# Design review: a minibinder against a nuclear transport factor 2 family protein

The target is a nuclear transport factor 2 family protein from Rhodobacterales.

Target sequence, possibly a single domain: MTQDQTDPLLVTLLTLERQVWEALRRGDAAADAALLSADFLGVYPSGFAGRADHAEQLEDGPSVAGYRLTEARCLPVGEAHAMLCYRAEYRRPGQAEEEAMYVSSLWQREAAGWRNIFSQDTPVSDAVLP

Starting binder sequence: GIVILDFPNGFLALSPTRAYFSDGNGPREIPKEEALRRIEELRETASRAELEAYYERAKAIGVPPEFVEALRRLLQ

Structure prediction before any mutation:
């Protein structure tokens, strides 16, 4: 074994994903939009959202009060993309109860870094896999 | 494999051969001595349930024994 597999990729993508969550926690719409591609597609229980829709959720302030990302893994998809998947535990502003979901985020390599081009929330459930 | 150890403003990532710390300034590889100091900081920030999960995952993926031992000592 001459070197580790993709340790730096997972660390890099998770760092970027946390920057998105920090933008949500601070209510920083400009920081949020800067991490997403112009072609960003979000798939949420409320429906589809583009980059502008994602950033606009912050017009009334932070969208989360706190968060914790665990169980992270990544799947390289060719040389230009990677899927980051993880469990998120978070609280909504003004609410005491924590919520959880699984998140799939596709990141696209660019000359100067990475851009989030796709994100999908999977609600936590006890349903058996099909 | 890799184990992610959460911190309030970042995370420590441990693999069998490397350690990284990531905060608001992005990730950087860190030496073993710094990784050990970061593990000790979990005494102040991690729950027992979290420490147990970190310990079991670190053993399962085979991170260096000194990291496994550091996590075990936090559980005592």
């Amino acid at each position: 074994m001459t070197q580790d597999q993709t340790d730096p990729l997972l660390v890099t993508l998770l760092t970027l994903e946390r920057q998105v969550w920090e933008a949500l926690r601070r209510g920083d719409a400009a920081a949020d939009a800067a991490l997403l591609s112009a072609d960003f597609l979000g798939v949420y229980p409320s429906g589809f959202a583009g980059r502008a829709d994602h950033a606009e959720q912050l017009e009334d302030g932070p969208s989360v009060a706190g968060y914790r990302l665990t169980e992270a893994r990544c799947l390289p998809v060719g040389e230009a993309h990677a899927m980051l998947c993880y469990r998120a535990e978070y609280r909504r502003p003004g609410q005491a109860e924590e919520e959880a979901m699984y998140v799939s985020s596709l990141w696209q390599r660019e000359a100067a870094g990475w851009r989030n081009i796709f994100s999908q929330d999977t609600p936590v459930s006890d349903a058996v896999l099909p | 494999g890799i184990v992610i150890l959460d911190f309030p403003n970042g995370f420590l990532a441990l693999s069998p051969t490397r350690a990284y710390f990531s905060d608001g300034n992005g990730p950087r590889e860190i030496p073993k001595e710094e990784a050990l100091r970061r593990i000790e900081e979990l005494r102040e920030t991690a729950s027992r349930a979290e420490l147990e999960a970190y310990y079991e995952r670190a053993k399962a993926i085979g991170v260096p024994p000194e990291f496994v031992e550091a996590l075990r000592r936090l559980l005592q």

All structures and outcomes described here are model predictions, and none comes from an experiment.

## 1. R18H

The starting binder is the first template, and its loop residue R18 forms a salt bridge with target D4. Owing to R18H, the complex is predicted to weaken. The mutant cannot be placed reliably on the target and is set aside. Histidine is shorter than arginine and mostly neutral, so it probably pairs less well with this acidic loop.

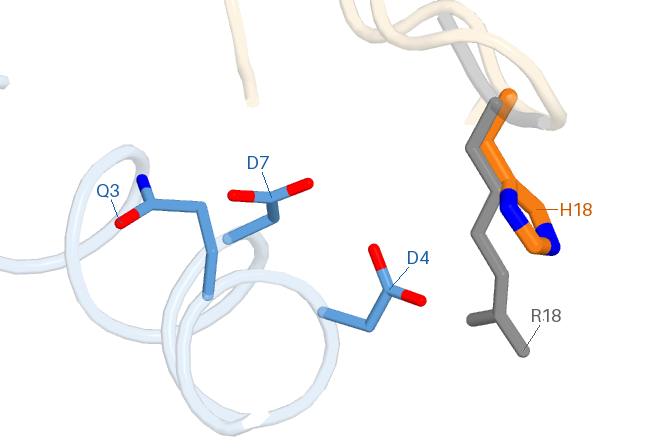
R18H near target Q3, D4 and D7, with the old side chain gray, the new one orange and target residues blue. Dashes in these pictures mark polar contacts in a single prediction; the text follows the consensus of the predictions, so the two can differ.

## 2. F11I and D23F

Binder F11, on strand 2, rests against target V11, L14 and R18, while loop residue D23 has no steady contact. F11I with D23F may render the binder less potent than the template in predicted binding. No dependable bound arrangement emerges. Isoleucine may cover less of the target helix than the ring does, but the two mutations cannot be separated here.

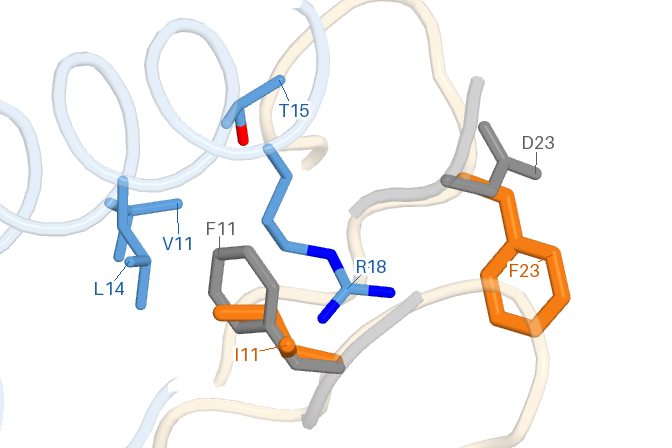
F11I and D23F laid onto the template's pose, with target V11, L14, T15 and R18.

## 3. P27A

Binder P27, on strand 4, sits against target V11 and T15. The predicted binding outcome for P27A, compared with the template, is a gain, and this mutant becomes the template. Alanine only grazes the same residues, so added contact is not the explanation. A smaller side chain may let the sheet settle more comfortably against the helix.

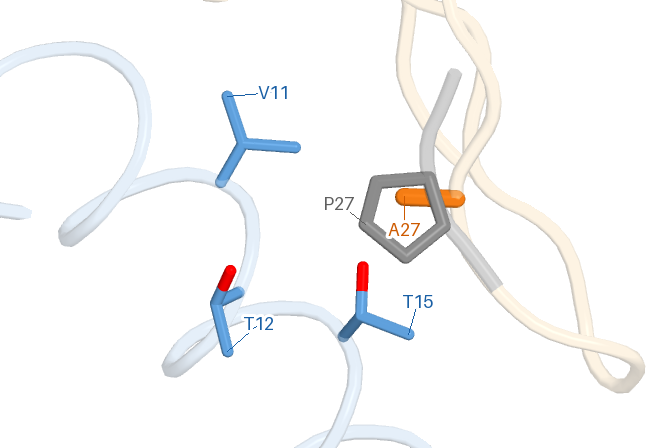
P27A beside target V11, T12 and T15.

## 4. A27F

Binder A27 makes light contact with target V11 and T15. Owing to A27F, the modelled complex weakens sharply, and alanine stays. The mutant's position on the target is uncertain. With alanine ahead of proline and phenylalanine far behind alanine, the likely reading is that this spot has little room.

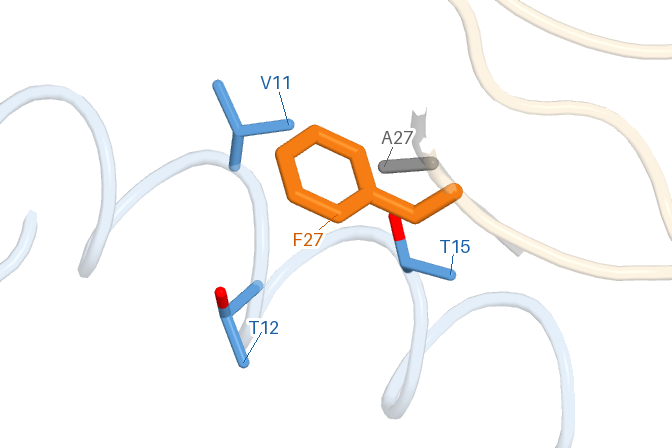
A27F beside target V11, T12 and T15.

## 5. E50T

Binder E50, on helix 2, forms a salt bridge with target R68. E50T is expected to render the binder less potent than the template. Threonine holds no steady contact, and new packing between binder I2 and target L10 does not make up the difference. The loss probably reflects the missing negative charge and reach.

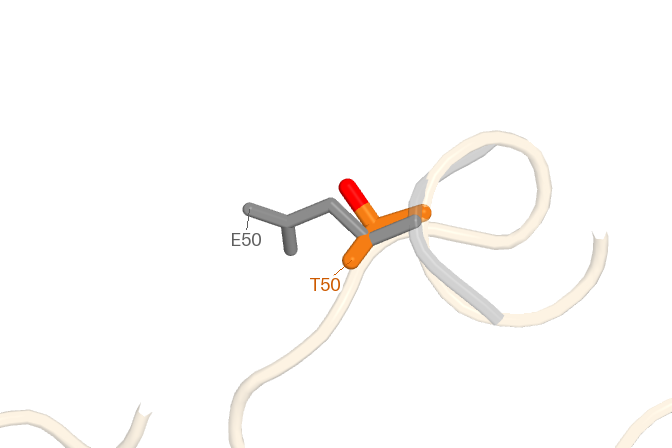
E50T, with the old binder laid onto the new pose and no target residue close enough to draw.

## 6. D6E and G24N

Binder D6, on strand 1, brushes target R68 and L69, and loop residue G24 brushes target Q19. The computed binding outcome for D6E with G24N is a gain over the template, and both are carried forward. E6 forms a salt bridge with target R18. N24 lies against that arginine, hydrogen-bonds to it and adds a backbone hydrogen bond with target Q19. Both longer residues seem to bring polar groups within reach of the helix, though neither can be credited alone.

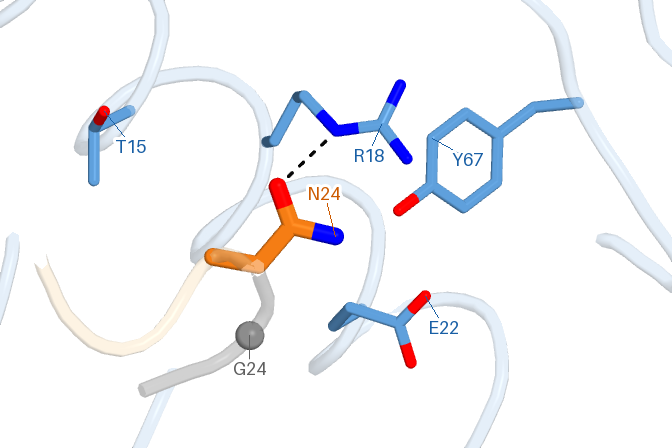
G24N with target T15, R18, E22 and Y67.

## 7. R38A

Binder R38, on helix 1, has no lasting contact with the target. With R38A, the complex is predicted to hold about as well as before, and the template keeps arginine. Alanine makes no steady contact either, which suggests that this position lies outside the interface.

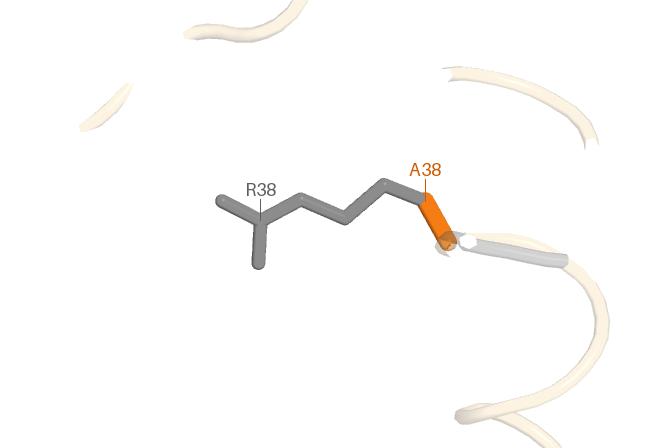
R38A, with no target residue close enough to draw.

## 8. E6I

Binder E6 pairs with the positive charge of target R18. E6I may leave the binder less potent than the template, according to the prediction. Isoleucine leans on target R68, but the salt bridge disappears, as does the hydrogen bond from binder N24 to target R18. Nonpolar contact appears to be a poor trade for these polar links.

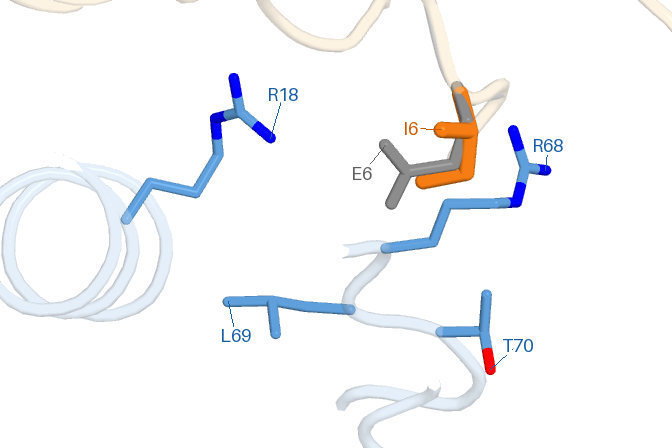
E6I among target R18, R68, L69 and T70.

## 9. I4K

Binder I4, on strand 1, nestles against target L14. The predicted binding outcome for I4K, set against the template, is a large loss. The model finds no convincing placement for the mutant. Lysine would put a charge against a leucine, where it probably sheds water without finding a partner.

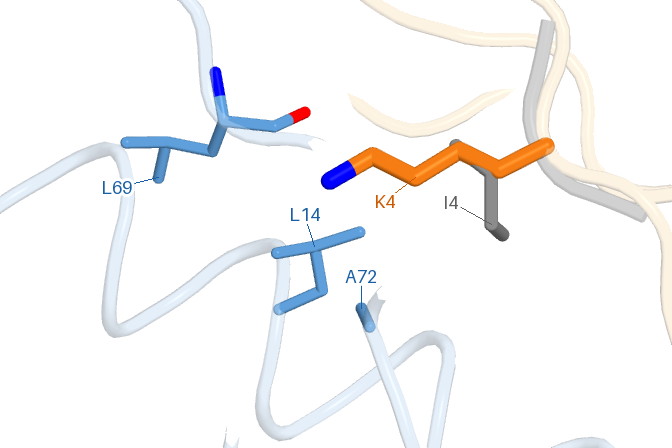
I4K laid onto the template's pose, with target L14, L69 and A72.

## 10. Y20W

Binder Y20, on strand 3, lies against target P8 and V11. Owing to Y20W, the modelled complex strengthens, and this mutant becomes the template. Tryptophan keeps both contacts and adds a hydrogen bond to target D7. Elsewhere, binder E6 gains packing and a backbone hydrogen bond with target L69, and binder R18 bonds to the backbone of target D4, while binder N24 loses its hydrogen bond to target R18. A broad ring with a hydrogen-bond donor plausibly suits this border between nonpolar and acidic surface.

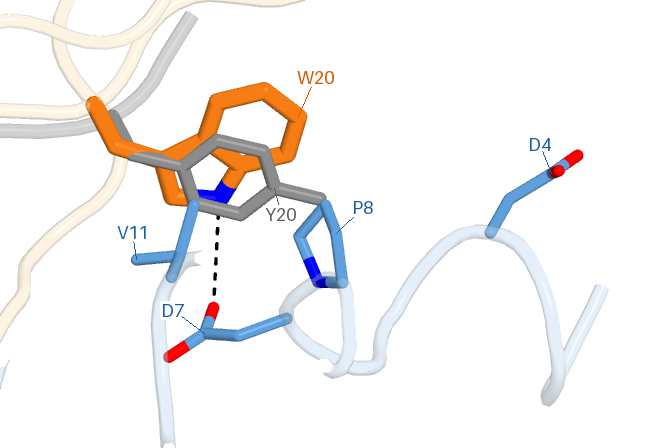
Y20W with target D4, D7, P8 and V11.

## 11. F7I and N24S

Binder F7, on strand 1, skims target R18, while binder N24 rests on target E22 and makes a backbone hydrogen bond with target Q19. F7I with N24S is predicted to render the binder far less potent than the template. Its bound position is too uncertain to read contacts from. Serine may be too short to replace asparagine, but F7I could also be responsible.

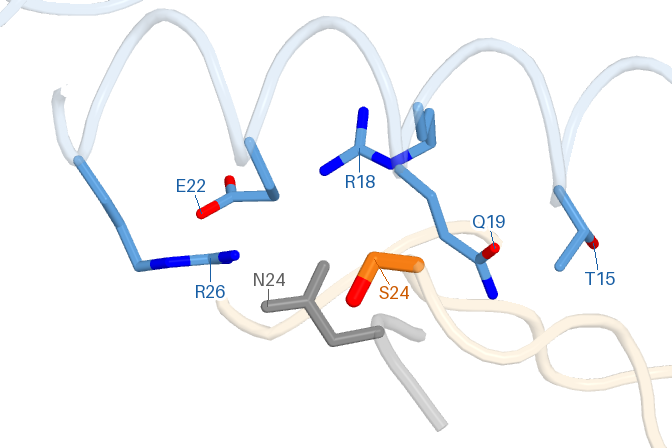
N24S laid onto the template's pose, with target T15, R18, Q19, E22 and R26.

## 12. F7Y

Binder F7 has only a glancing contact with target R18. The expected binding outcome for F7Y, relative to the template, is a wash, so phenylalanine stays. Tyrosine touches that arginine just as lightly, and binder R18 loses its hydrogen bond to the backbone of target D4 at no evident cost. The added hydroxyl seems to find nothing useful to do.

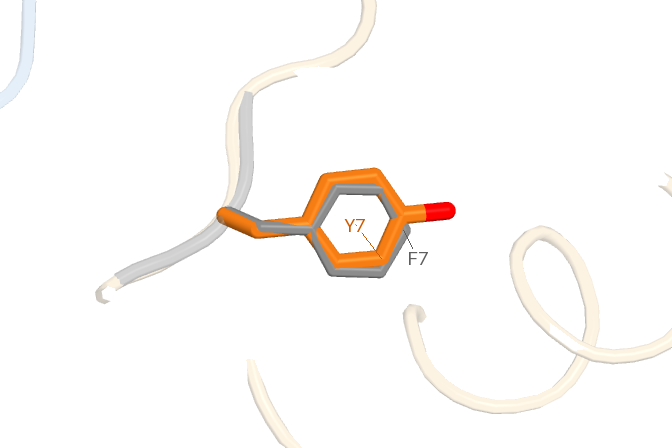
F7Y, with no target residue near enough to be shown.

## 13. F11E

Binder F11 covers target V11, L14 and R18. Owing to F11E, the computed complex weakens greatly. No reliable docking remains. Although target R18 offers a positive charge nearby, a carboxylate probably cannot replace a ring over valine and leucine. This single mutation supports the importance of F11, which the earlier pairing with D23F leaves open.

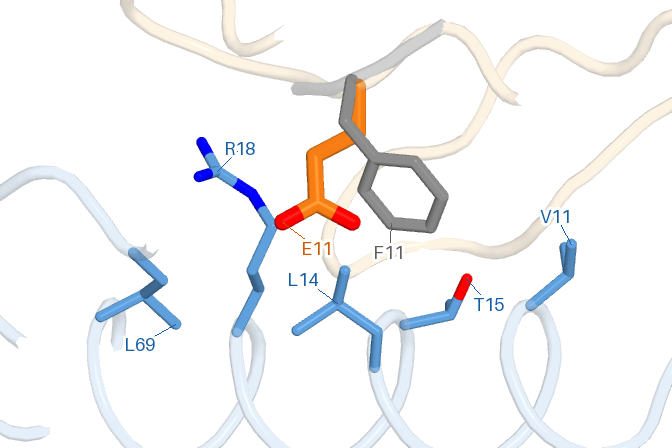
F11E laid onto the template's pose, with target V11, L14, T15, R18 and L69.

## 14. E6R

Binder E6 forms a salt bridge with target R18, lies along target R68 and L69, and hydrogen-bonds to the L69 backbone. E6R is expected to make the binder much less potent than the template. The model cannot seat the mutant with any certainty. A positive charge near two target arginines likely turns attraction into repulsion.

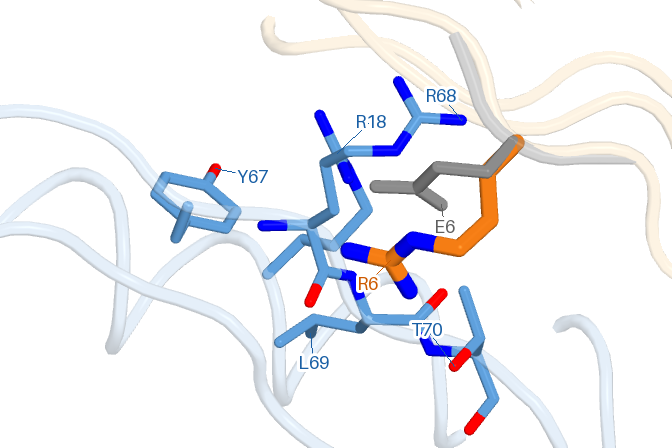
E6R laid onto the template's pose, with target R18, Y67, R68, L69 and T70.

## 15. E6D and G10D

Binder E6 links target R18 to target R68 and L69, while binder G10, on strand 2, only just reaches target R18. The modelled binding outcome for E6D with G10D is a loss against the template. D6 keeps the salt bridge but not the R68 and L69 contacts, and D10 makes a backbone hydrogen bond with target R18. Binder R18 also loses its bond to the backbone of target D4. Aspartate may be too short to span helix and strand, although G10D could share the blame.

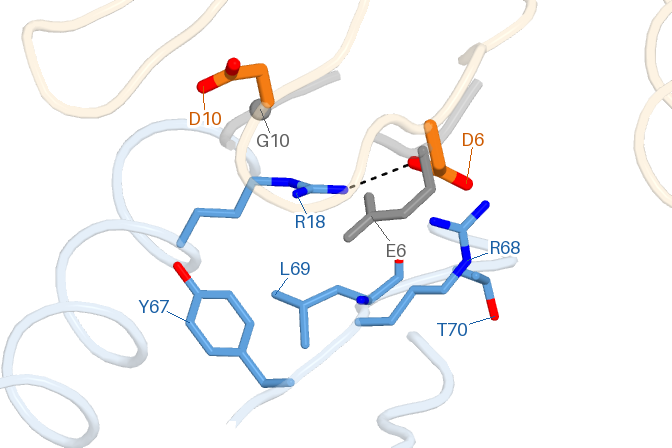
E6D and G10D with target R18, Y67, R68, L69 and T70.

## 16. I2M and D23H

Binder I2, in the N-terminal loop, tucks against target P8 and L10, and binder D23 grazes target T15. Owing to I2M with D23H, the complex is predicted to weaken markedly. M2 contacts target D7, L10 and V11, and H23 still only grazes T15. Binder W20 gains packing with target D7, but binder I4 leaves target L10 and binder R18 loses its bonds to the backbone of target D4 and T6. Methionine may disturb this end of the interface, or the loss of D23 may be what matters.

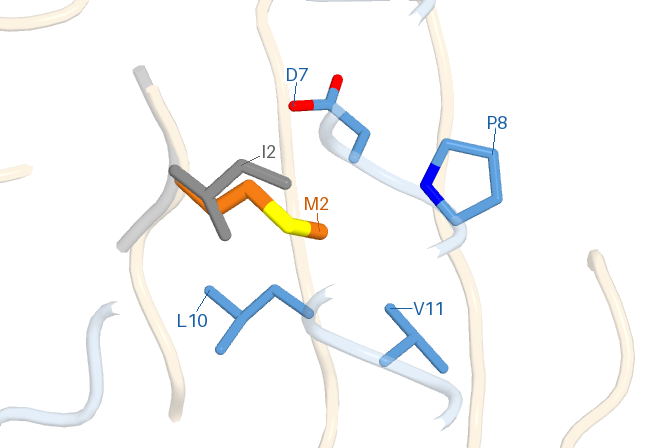
I2M with target D7, P8, L10 and V11.

## 17. D23L

Binder D23 has just a marginal contact with target T15. D23L may render the binder far less potent than the template in modelled binding. Leucine makes the same faint contact, so the contacts do not explain the result. Aspartate may support the shape of its loop or supply useful charge, which would fit the losses of the double mutants carrying D23F and D23H.

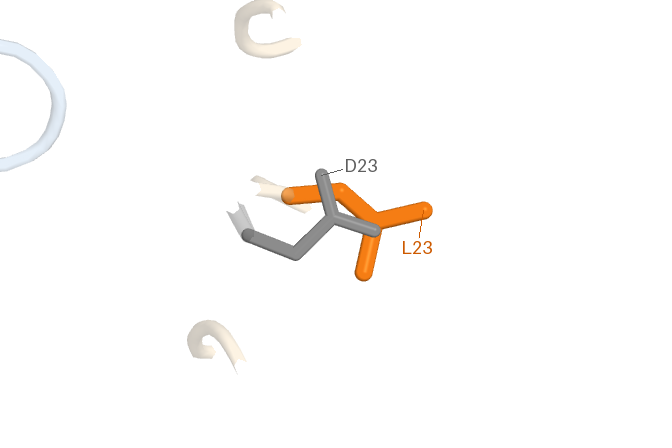
D23L, with no target residue within drawing distance.

## 18. I4M and P8D

Binder I4 presses against target L10 and L14, and loop residue P8 of the binder makes a backbone hydrogen bond with target R18. The predicted binding outcome for I4M with P8D, compared with the template, is a large loss. M4 keeps both leucine contacts, but D8 loses the hydrogen bond and only skims target R18 and R68. Binder I2 and W20 gain packing with target D7, while I2 leaves target P8, binder E6 stops packing against target L69, and binder R18 loses its bond to the backbone of target T6. Proline's rigidity may help hold the interface in register, but neither mutation is tested alone.

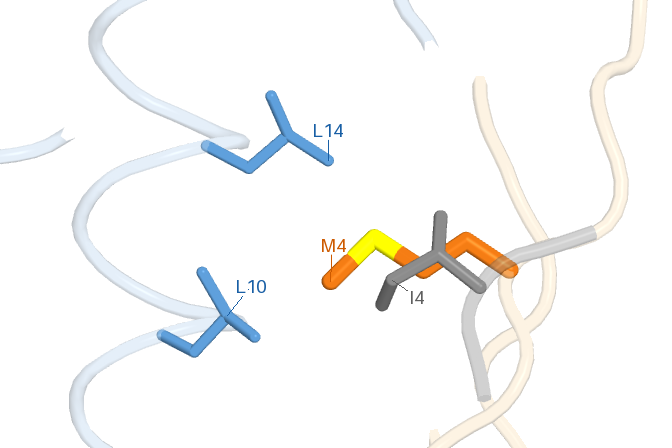
I4M beside target L10 and L14.

## What this target wants from a binder

The best design is mutant 10, which carries D6E, Y20W, G24N and P27A. It is predicted to bind far better than the starting binder, and its interface is modelled with confidence.

Best design sequence: GIVILEFPNGFLALSPTRAWFSDNNGAREIPKEEALRRIEELRETASRAELEAYYERAKAIGVPPEFVEALRRLLQ

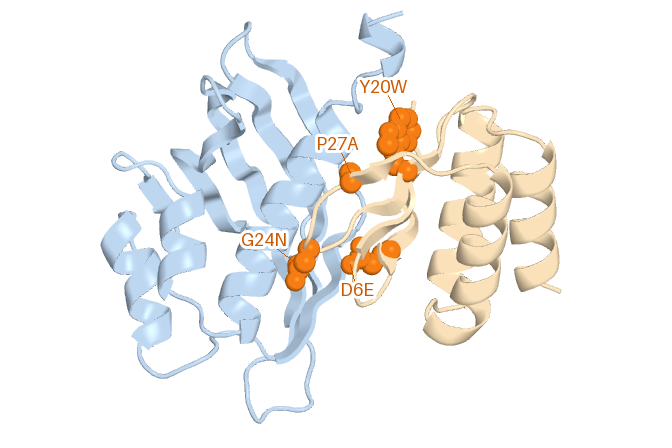
The whole final complex, with the target pale blue, the binder pale orange and the side chains changed by D6E, Y20W, G24N and P27A as orange spheres.

The predictions favor a nonpolar center, with binder I2, I4 and F11 covering target P8, L10, V11 and L14. Beside it, they prefer tryptophan to tyrosine at binder position 20, where it also bonds to target D7, and a small alanine at position 27.

Around that center, they favor long acidic side chains facing the target's arginines: binder E6 reaches both target R18 and the L69 backbone, and binder E50 pairs with target R68 despite the like charge of target E89 nearby. Binder R18 holds the target's N-terminal loop, while binder P8, S22 and N24 hydrogen-bond to target R18, T15 and Q19, respectively. The case for binder I2, P8 and N24 rests on double mutants, and S22 is untested. Binder D23 is worth keeping despite its slight contact.

The predictions disfavor charged replacements at binder positions 4 and 11, a positive or nonpolar residue at 6, histidine at 18, leucine at 23, bulk at 27 and loss of the acid at 50. They tolerate F7Y and R38A without favoring either.